How does a binder hold a patch of helix and loop where greasy side chains lie among polar and charged ones? It has to cover the nonpolar surface without stranding a charge or crowding the backbone. Here the target is a carph-isopro domain-containing protein from Phenylobacterium, and the binder is a nanobody. Every structure and outcome below is computed, with no lab measurement behind it.

Target: MTTVRQIISRCGGNRVVAEWLGLDRSAVQRWGIGNRVPAKHWAALIQEAGKRGVVVTVDELLPPGVPLKPAKPSSPSKQEAA

Starting nanobody: EVQLVESGGGLVRAGGSLRLSCAASLRAFSFSRAVFGWFRQDPGKEREFVAAIEVRFGITSYPDSVKGRFTISKDNARNAVYLQMNNLKPEDTAVYYCAVGRGFSWKAEGWDYWGQGTQVTVSS

A model of the two together, with the target as the first chain:
Amino acid sequence: MTTVRQIISRCGGNRVVAEWLGLDRSAVQRWGIGNRVPAKHWAALIQEAGKRGVVVTVDELLPPGVPLKPAKPSSPSKQEAA
Amino acid sequence: EVQLVESGGGLVRAGGSLRLSCAASLRAFSFSRAVFGWFRQDPGKEREFVAAIEVRFGITSYPDSVKGRFTISKDNARNAVYLQMNNLKPEDTAVYYCAVGRGFSWKAEGWDYWGQGTQVTVSS
């Protein structure tokens, strides 16, 4: 399991990530301490990292224990409409 | 095994539109956990990132050269992704490739499987 500190390090550290997202370095440091990136920042983090060839996946950003598939087997369709 | 088949390429005048399709056969690879991308390539050049979509949350990414003109979308029921290309320019002329992987990368090396490509030609 990849930690948030490992993700931040892969991206170039607290300062680099903070610059990408327009945030204070202390906010990014707190993500590492708390081992959680707020969901509102996932898209921008993934996008900015991807521009630089750094892969950050949604699976790595999910809190531990969060289901990765539809909540129920009751519908043949996924949670998204066709 | 993963197979990707692009379609929808062709000849179009500048200012026109095309819609590319990428049909995926992902027997060992979950569509809902995939990231799909489109790249394009001129002969003798490196593949250039055009668009990506992370399927589960719908997160997309585009370079400035196509932002606002190109839209990537998905169809979970058909295991397909599409690239709507509007206001096409002669410089958009290229072979367009569909790719799939586990995460976003604007670099071609970050992608696991590739289609065979479809030609798009934009005339003046």

Numbering runs sequentially along each chain, not by an antibody scheme. Every swap is in the binder and is compared with the parent sequence, the best design so far.

## Design 1: G103S

The binder's G103, in CDR3, grazes target V55 and T57. Would G103S tighten or loosen the grip?

Prediction: Loosen it, greatly. No reliable binding pose emerges. The loop may need glycine's small size or backbone flexibility.

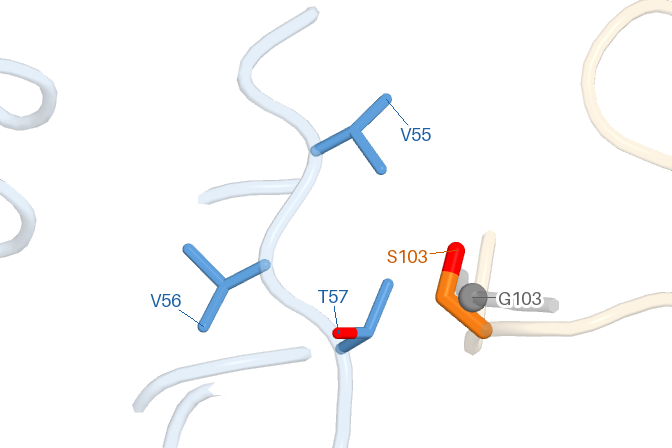
G103S beside target V55, V56 and T57, with the old side chain gray, the new one orange and target residues blue. Only one of the repeated predictions is pictured each time, with dashes for its possible hydrogen bonds; the text goes by what most predictions agree on, which may be fewer bonds.

## Design 2: S61L

The binder's S61, in CDR2, brushes target Q47. Is S61L a stronger binder, a weaker one, or no different?

Prediction: Much weaker. The model cannot place it with confidence. Leucine may be too bulky beside this polar helix residue.

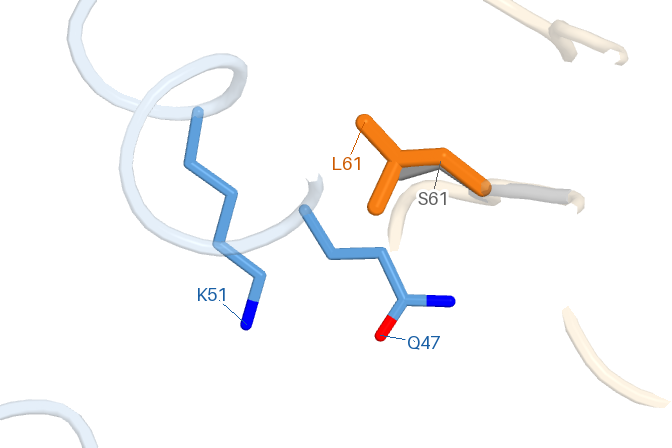
S61L laid onto the parent's pose, near target Q47 and K51.

## Design 3: V55P

The binder's V55, in CDR2, has no lasting contact with the target. Does V55P sacrifice binding strength?

Prediction: Yes, strength is sacrificed. Proline makes no steady contact either, although binder R56 now meets target V58 and binder F57 meets target W42. These gains do not explain the loss; proline may strain the loop.

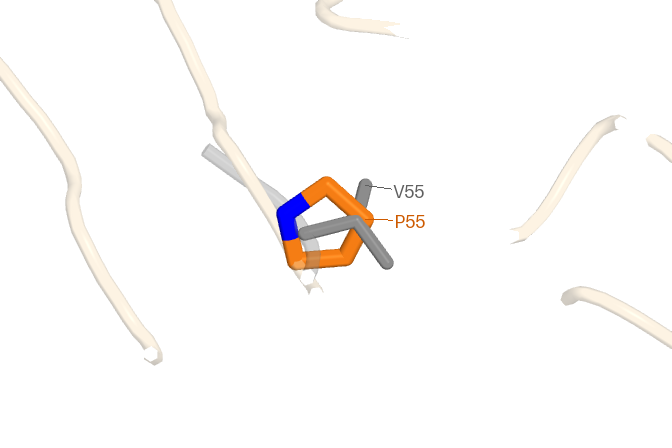
V55P, with no target residue close enough to draw.

## Design 4: V55R/K107N

The binder's V55 stays clear of the target, while its K107, in CDR3, rests on target G53. Is V55R/K107N a gain, a loss or a wash?

Prediction: A heavy loss. There is no dependable pose. Arginine could disturb CDR2, or the shorter asparagine could fall short of the target, and the paired swaps leave this open.

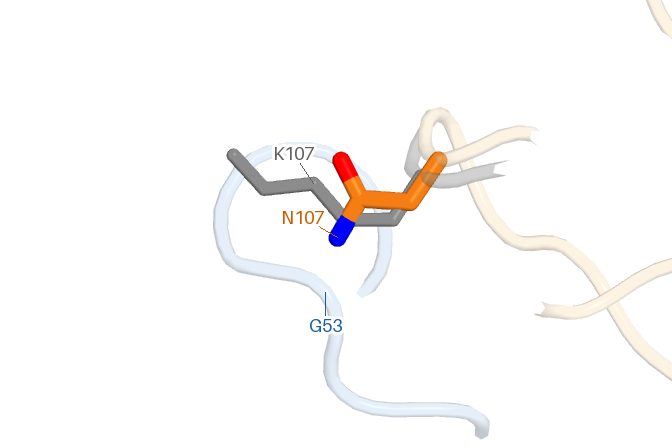
K107N beside target G53.

## Design 5: S105K

The binder's S105, in CDR3, lightly touches target G50, G53 and V55. Should S105K go into affinity maturation?

Prediction: No; it seems to undermine binding badly. The binder finds no convincing placement. A long, charged side chain probably fits poorly where the target's helix turns into a loop.

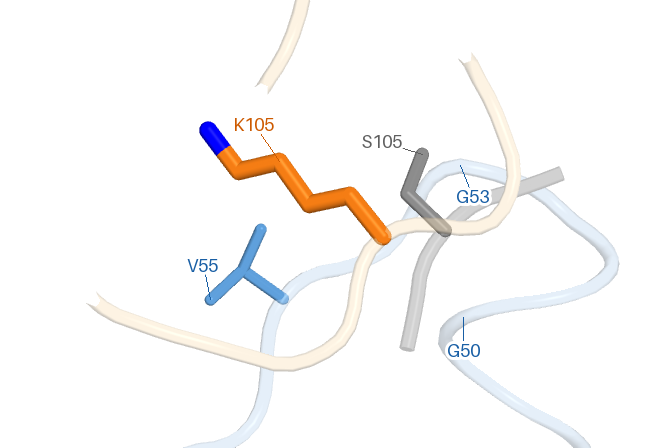
S105K near target G50, G53 and V55.

## Design 6: G103V

The binder's G103 skims target V55 and T57. Would G103V tighten or loosen the grip?

Prediction: Loosen it, greatly. The pose is again uncertain. Polar serine and nonpolar valine fare alike, suggesting that even a modest side chain is unwelcome.

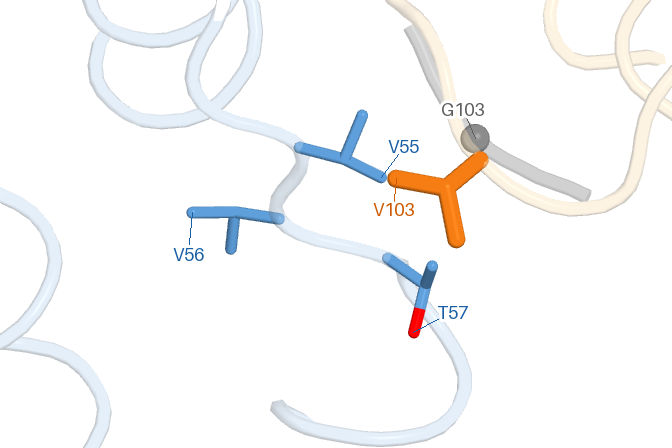
G103V laid onto the parent's pose, near target V55, V56 and T57.

## Design 7: E54S

The binder's E54, in CDR2, lies against target V58. Which bin takes E54S: stronger, weaker or unchanged?

Prediction: Much weaker. No trustworthy pose remains. Serine probably cannot reach the valine as glutamate's longer chain does, and it also removes a charge.

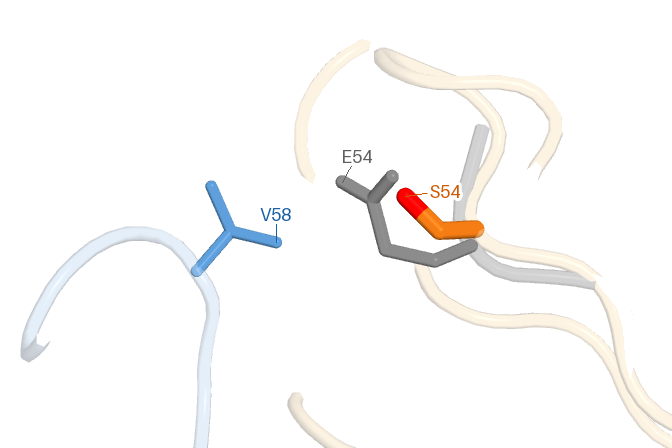
E54S laid onto the parent's pose, beside target V58.

## Design 8: F57Y

The binder's F57, in CDR2, sits against target V58. Does F57Y sacrifice binding strength?

Prediction: Yes, a great deal. The model settles on no clear pose. The added hydroxyl may bring unwanted length and polarity to a greasy surface.

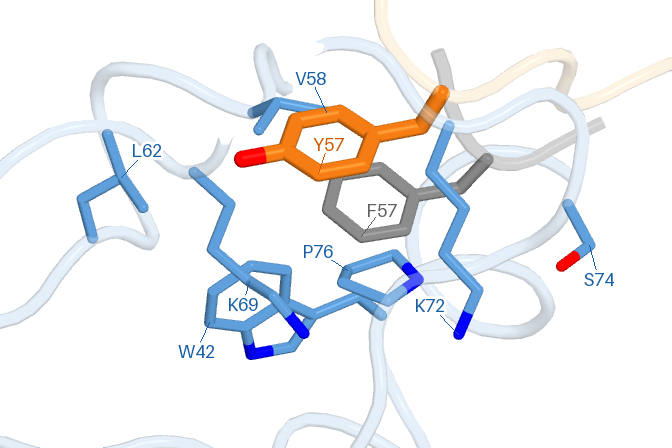
F57Y with nearby target residues, including W42, V58 and L62.

## Design 9: E54D/R56K

In CDR2, the binder's E54 contacts target V58, and its R56 forms a salt bridge with target D59. Is E54D/R56K a gain, a loss or a wash?

Prediction: A large loss. The placement becomes unreliable. Both charges survive, so reach and shape probably matter, though neither swap can be singled out.

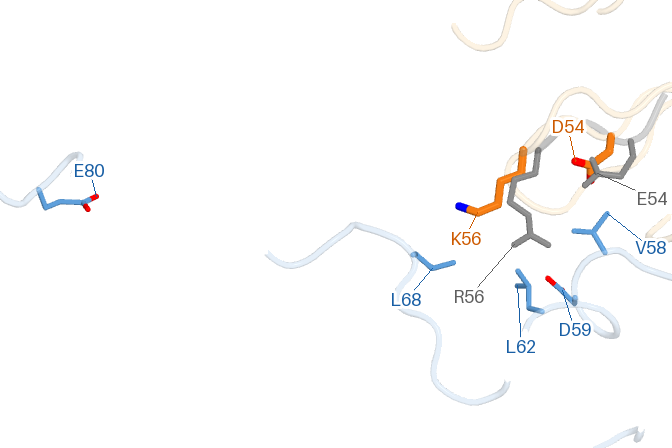
E54D/R56K with target residues including V58, D59 and L68.

## Design 10: F57I/T60N

The binder's F57 leans on target V58, and its T60, also in CDR2, has a backbone hydrogen bond to target Q47. Should F57I/T60N go into affinity maturation?

Prediction: Yes; it seems to boost binding, and this becomes the parent sequence. I57 nestles against target W42, A43, I46 and V58, while N60 only grazes Q47. Binder R56, I59 and F104 gain contacts with target V58, I46 and G50, respectively. Branched isoleucine may suit this nonpolar patch better than a flat ring, but the pair alone cannot show which swap helps.

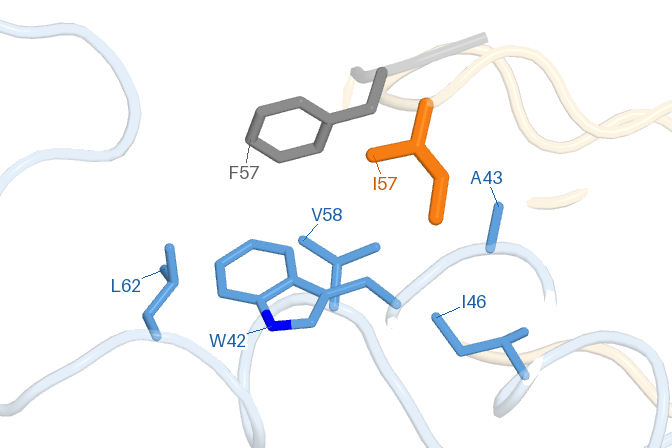
F57I among target W42, A43, I46, V58 and L62.

## Design 11: I57F

The binder's I57 contacts target W42, A43, I46 and V58. Would I57F, with N60 retained, tighten or loosen the grip?

Prediction: Loosen it. Phenylalanine reaches only V58. Binder N60 gains a backbone hydrogen bond to target Q47, but binder R56, I59 and F104 lose their packing against target V58, I46 and Q47, respectively. This reversal isolates isoleucine's benefit, which likely comes from letting its neighbors sit closer too. I57 stays.

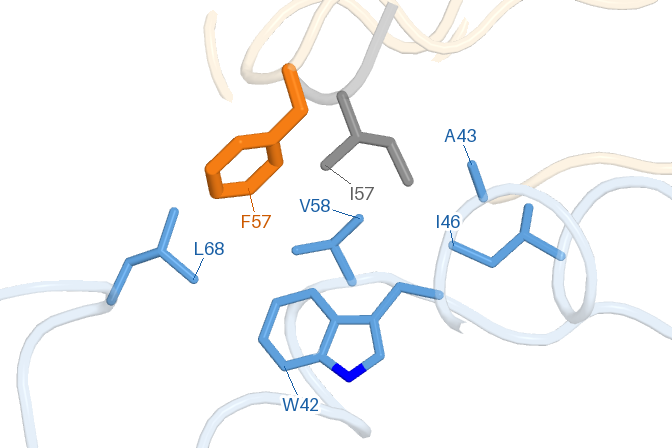
I57F among target W42, A43, I46, V58 and L68.

## Design 12: S105H

The binder's S105 brushes target G50, G53 and V55. Is S105H stronger, weaker or unchanged?

Prediction: Much weaker. Histidine hydrogen-bonds to the backbone of target G53 and presses on G53 and V55. However, the binder shifts: its I57 leaves target W42 and A43, and its F104 leaves target Q47. As with lysine, the bulk seems hard to accommodate, and local gains come at the expense of packing elsewhere.

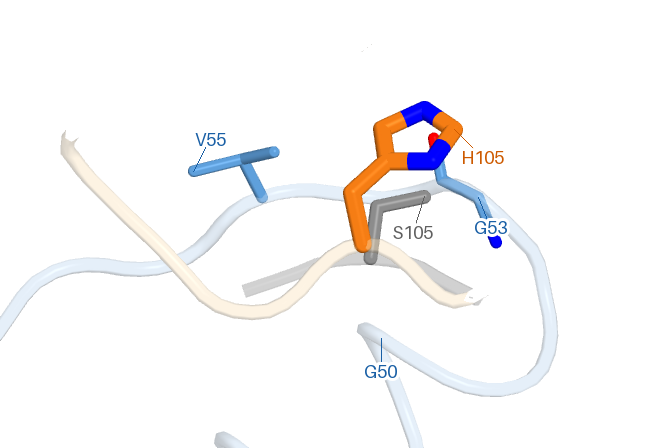
S105H near target G50, G53 and V55.

## Design 13: R56V

The binder's R56 lies along target V58 and L68 and pairs with target D59. Does R56V sacrifice binding strength?

Prediction: Yes, strength is sacrificed. The pose moves, and valine merely grazes target P70. Arginine probably serves twice, packing with its stem and forming a salt bridge with its tip.

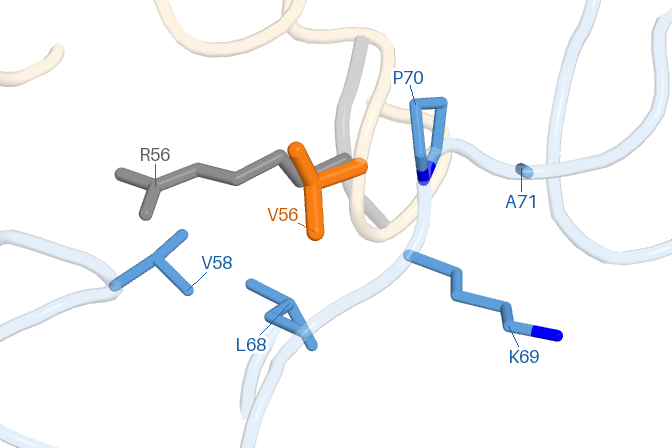
R56V near target V58, L68 and P70, with the parent laid onto the new pose.

## Design 14: S61N/F104W

The binder's S61 skims target Q47, and its F104, in CDR3, covers target I46, Q47 and G50. Is S61N/F104W a gain, a loss or a wash?

Prediction: A large loss. Yet N61 hydrogen-bonds to target Q47, W104 keeps the old contacts and adds target K51, and binder S105 settles against target G53. The contacts do not explain the result, and either swap could be responsible.

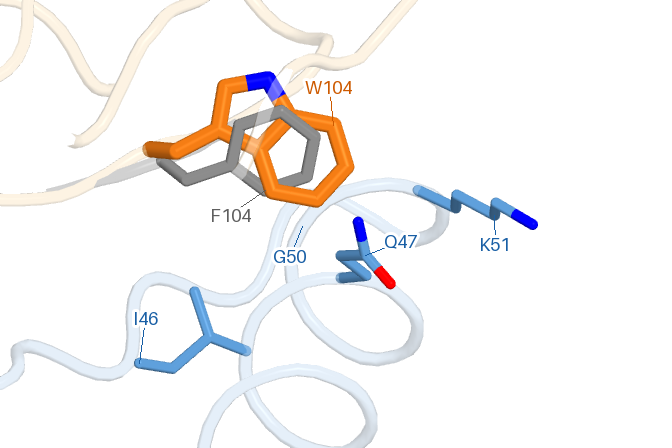
F104W beside target I46, Q47, G50 and K51.

## Design 15: F104V/W106G

The binder's F104 meets target I46, Q47 and G50. Its W106, also in CDR3, lies over target G50 and K51, with a backbone-to-backbone hydrogen bond to G50. Should F104V/W106G go into affinity maturation?

Prediction: No; it seems to undermine binding severely. No credible pose is found. Removing both rings probably leaves too little to cover the helix, though their separate roles are unresolved.

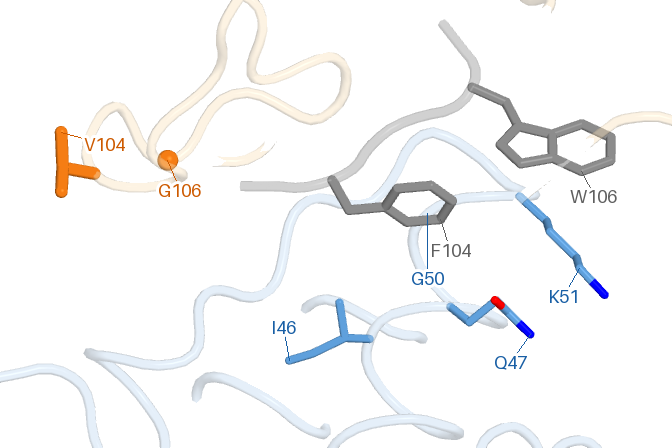
F104V/W106G laid onto the parent's pose, near target I46, Q47, G50 and K51.

## Design 16: R102I/F104Y

In CDR3, the binder's R102 brushes target T57, and its F104 rests on target I46, Q47 and G50. Would R102I/F104Y tighten or loosen the grip?

Prediction: Loosen it. The binder adopts a different pose, in which neither new residue holds a steady contact. The added hydroxyl or the lost charge could be the cause.

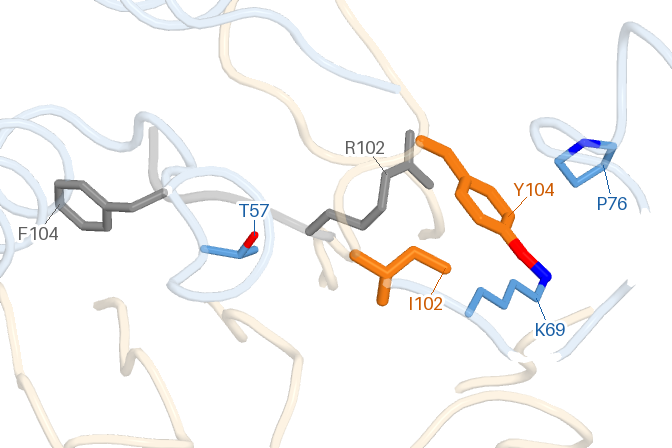
R102I/F104Y near target T57, K69 and P76, with the parent laid onto the new pose.

## Design 17: F104L

The binder's F104 sits against target I46, Q47 and G50. Which bin takes F104L: stronger, weaker or unchanged?

Prediction: Stronger, and it becomes the parent sequence. Leucine only lightly touches target I46, G50, V54 and V55, so extra packing does not explain the gain. A smaller, still greasy side chain may ease crowding.

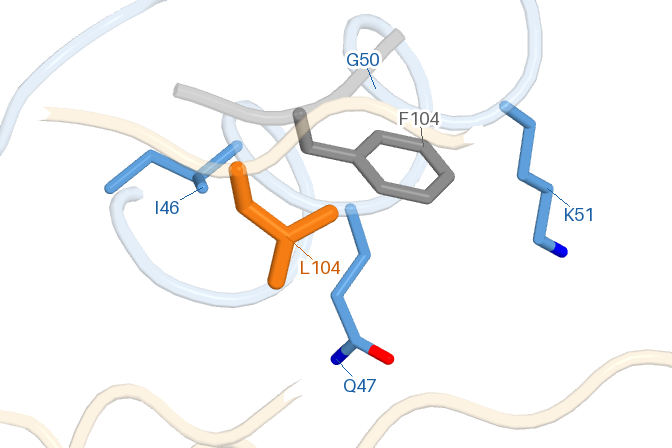
F104L beside target I46, Q47, G50 and K51.

## The resulting design

The best design carries F57I/T60N/F104L. It is predicted to bind far better than the starting nanobody, with a confidently modelled interface.

Final nanobody: EVQLVESGGGLVRAGGSLRLSCAASLRAFSFSRAVFGWFRQDPGKEREFVAAIEVRIGINSYPDSVKGRFTISKDNARNAVYLQMNNLKPEDTAVYYCAVGRGLSWKAEGWDYWGQGTQVTVSS

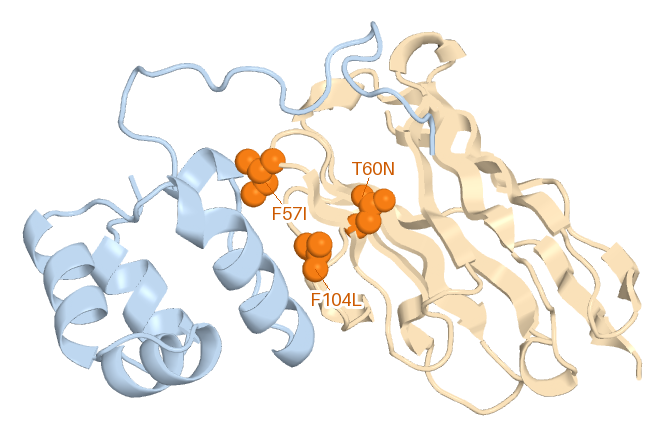
The final complex, with the target pale blue, the binder pale orange and side chains that differ from the start as orange spheres.

## What this target wants

The predictions favor branched, nonpolar side chains on the target's greasy patch: binder I57 against target W42, A43 and V58, and binder I59 against target A43, I46 and Q47. Beside them, binder R33 in CDR1 and R56 form salt bridges with target D59. Long side chains appear useful here, since binder E54 reaches target V58 and binder R56 also covers target V58 and L68.

In CDR3, the modelled interface rests on W106, which covers target G50 and K51 and hydrogen-bonds to the G50 backbone, and on K107 against target G53. Neither is swapped alone, and R33 and I59 are never varied, so their case rests mainly on contacts. N60 is carried along with no demonstrated benefit of its own.

Elsewhere in the binder, the predictions favor leucine at 104, glycine at 103 and small serines at 61 and 105. They argue against aromatic rings at 57, proline at 55, shortening 54 or 56, and adding bulk merely to gain contacts.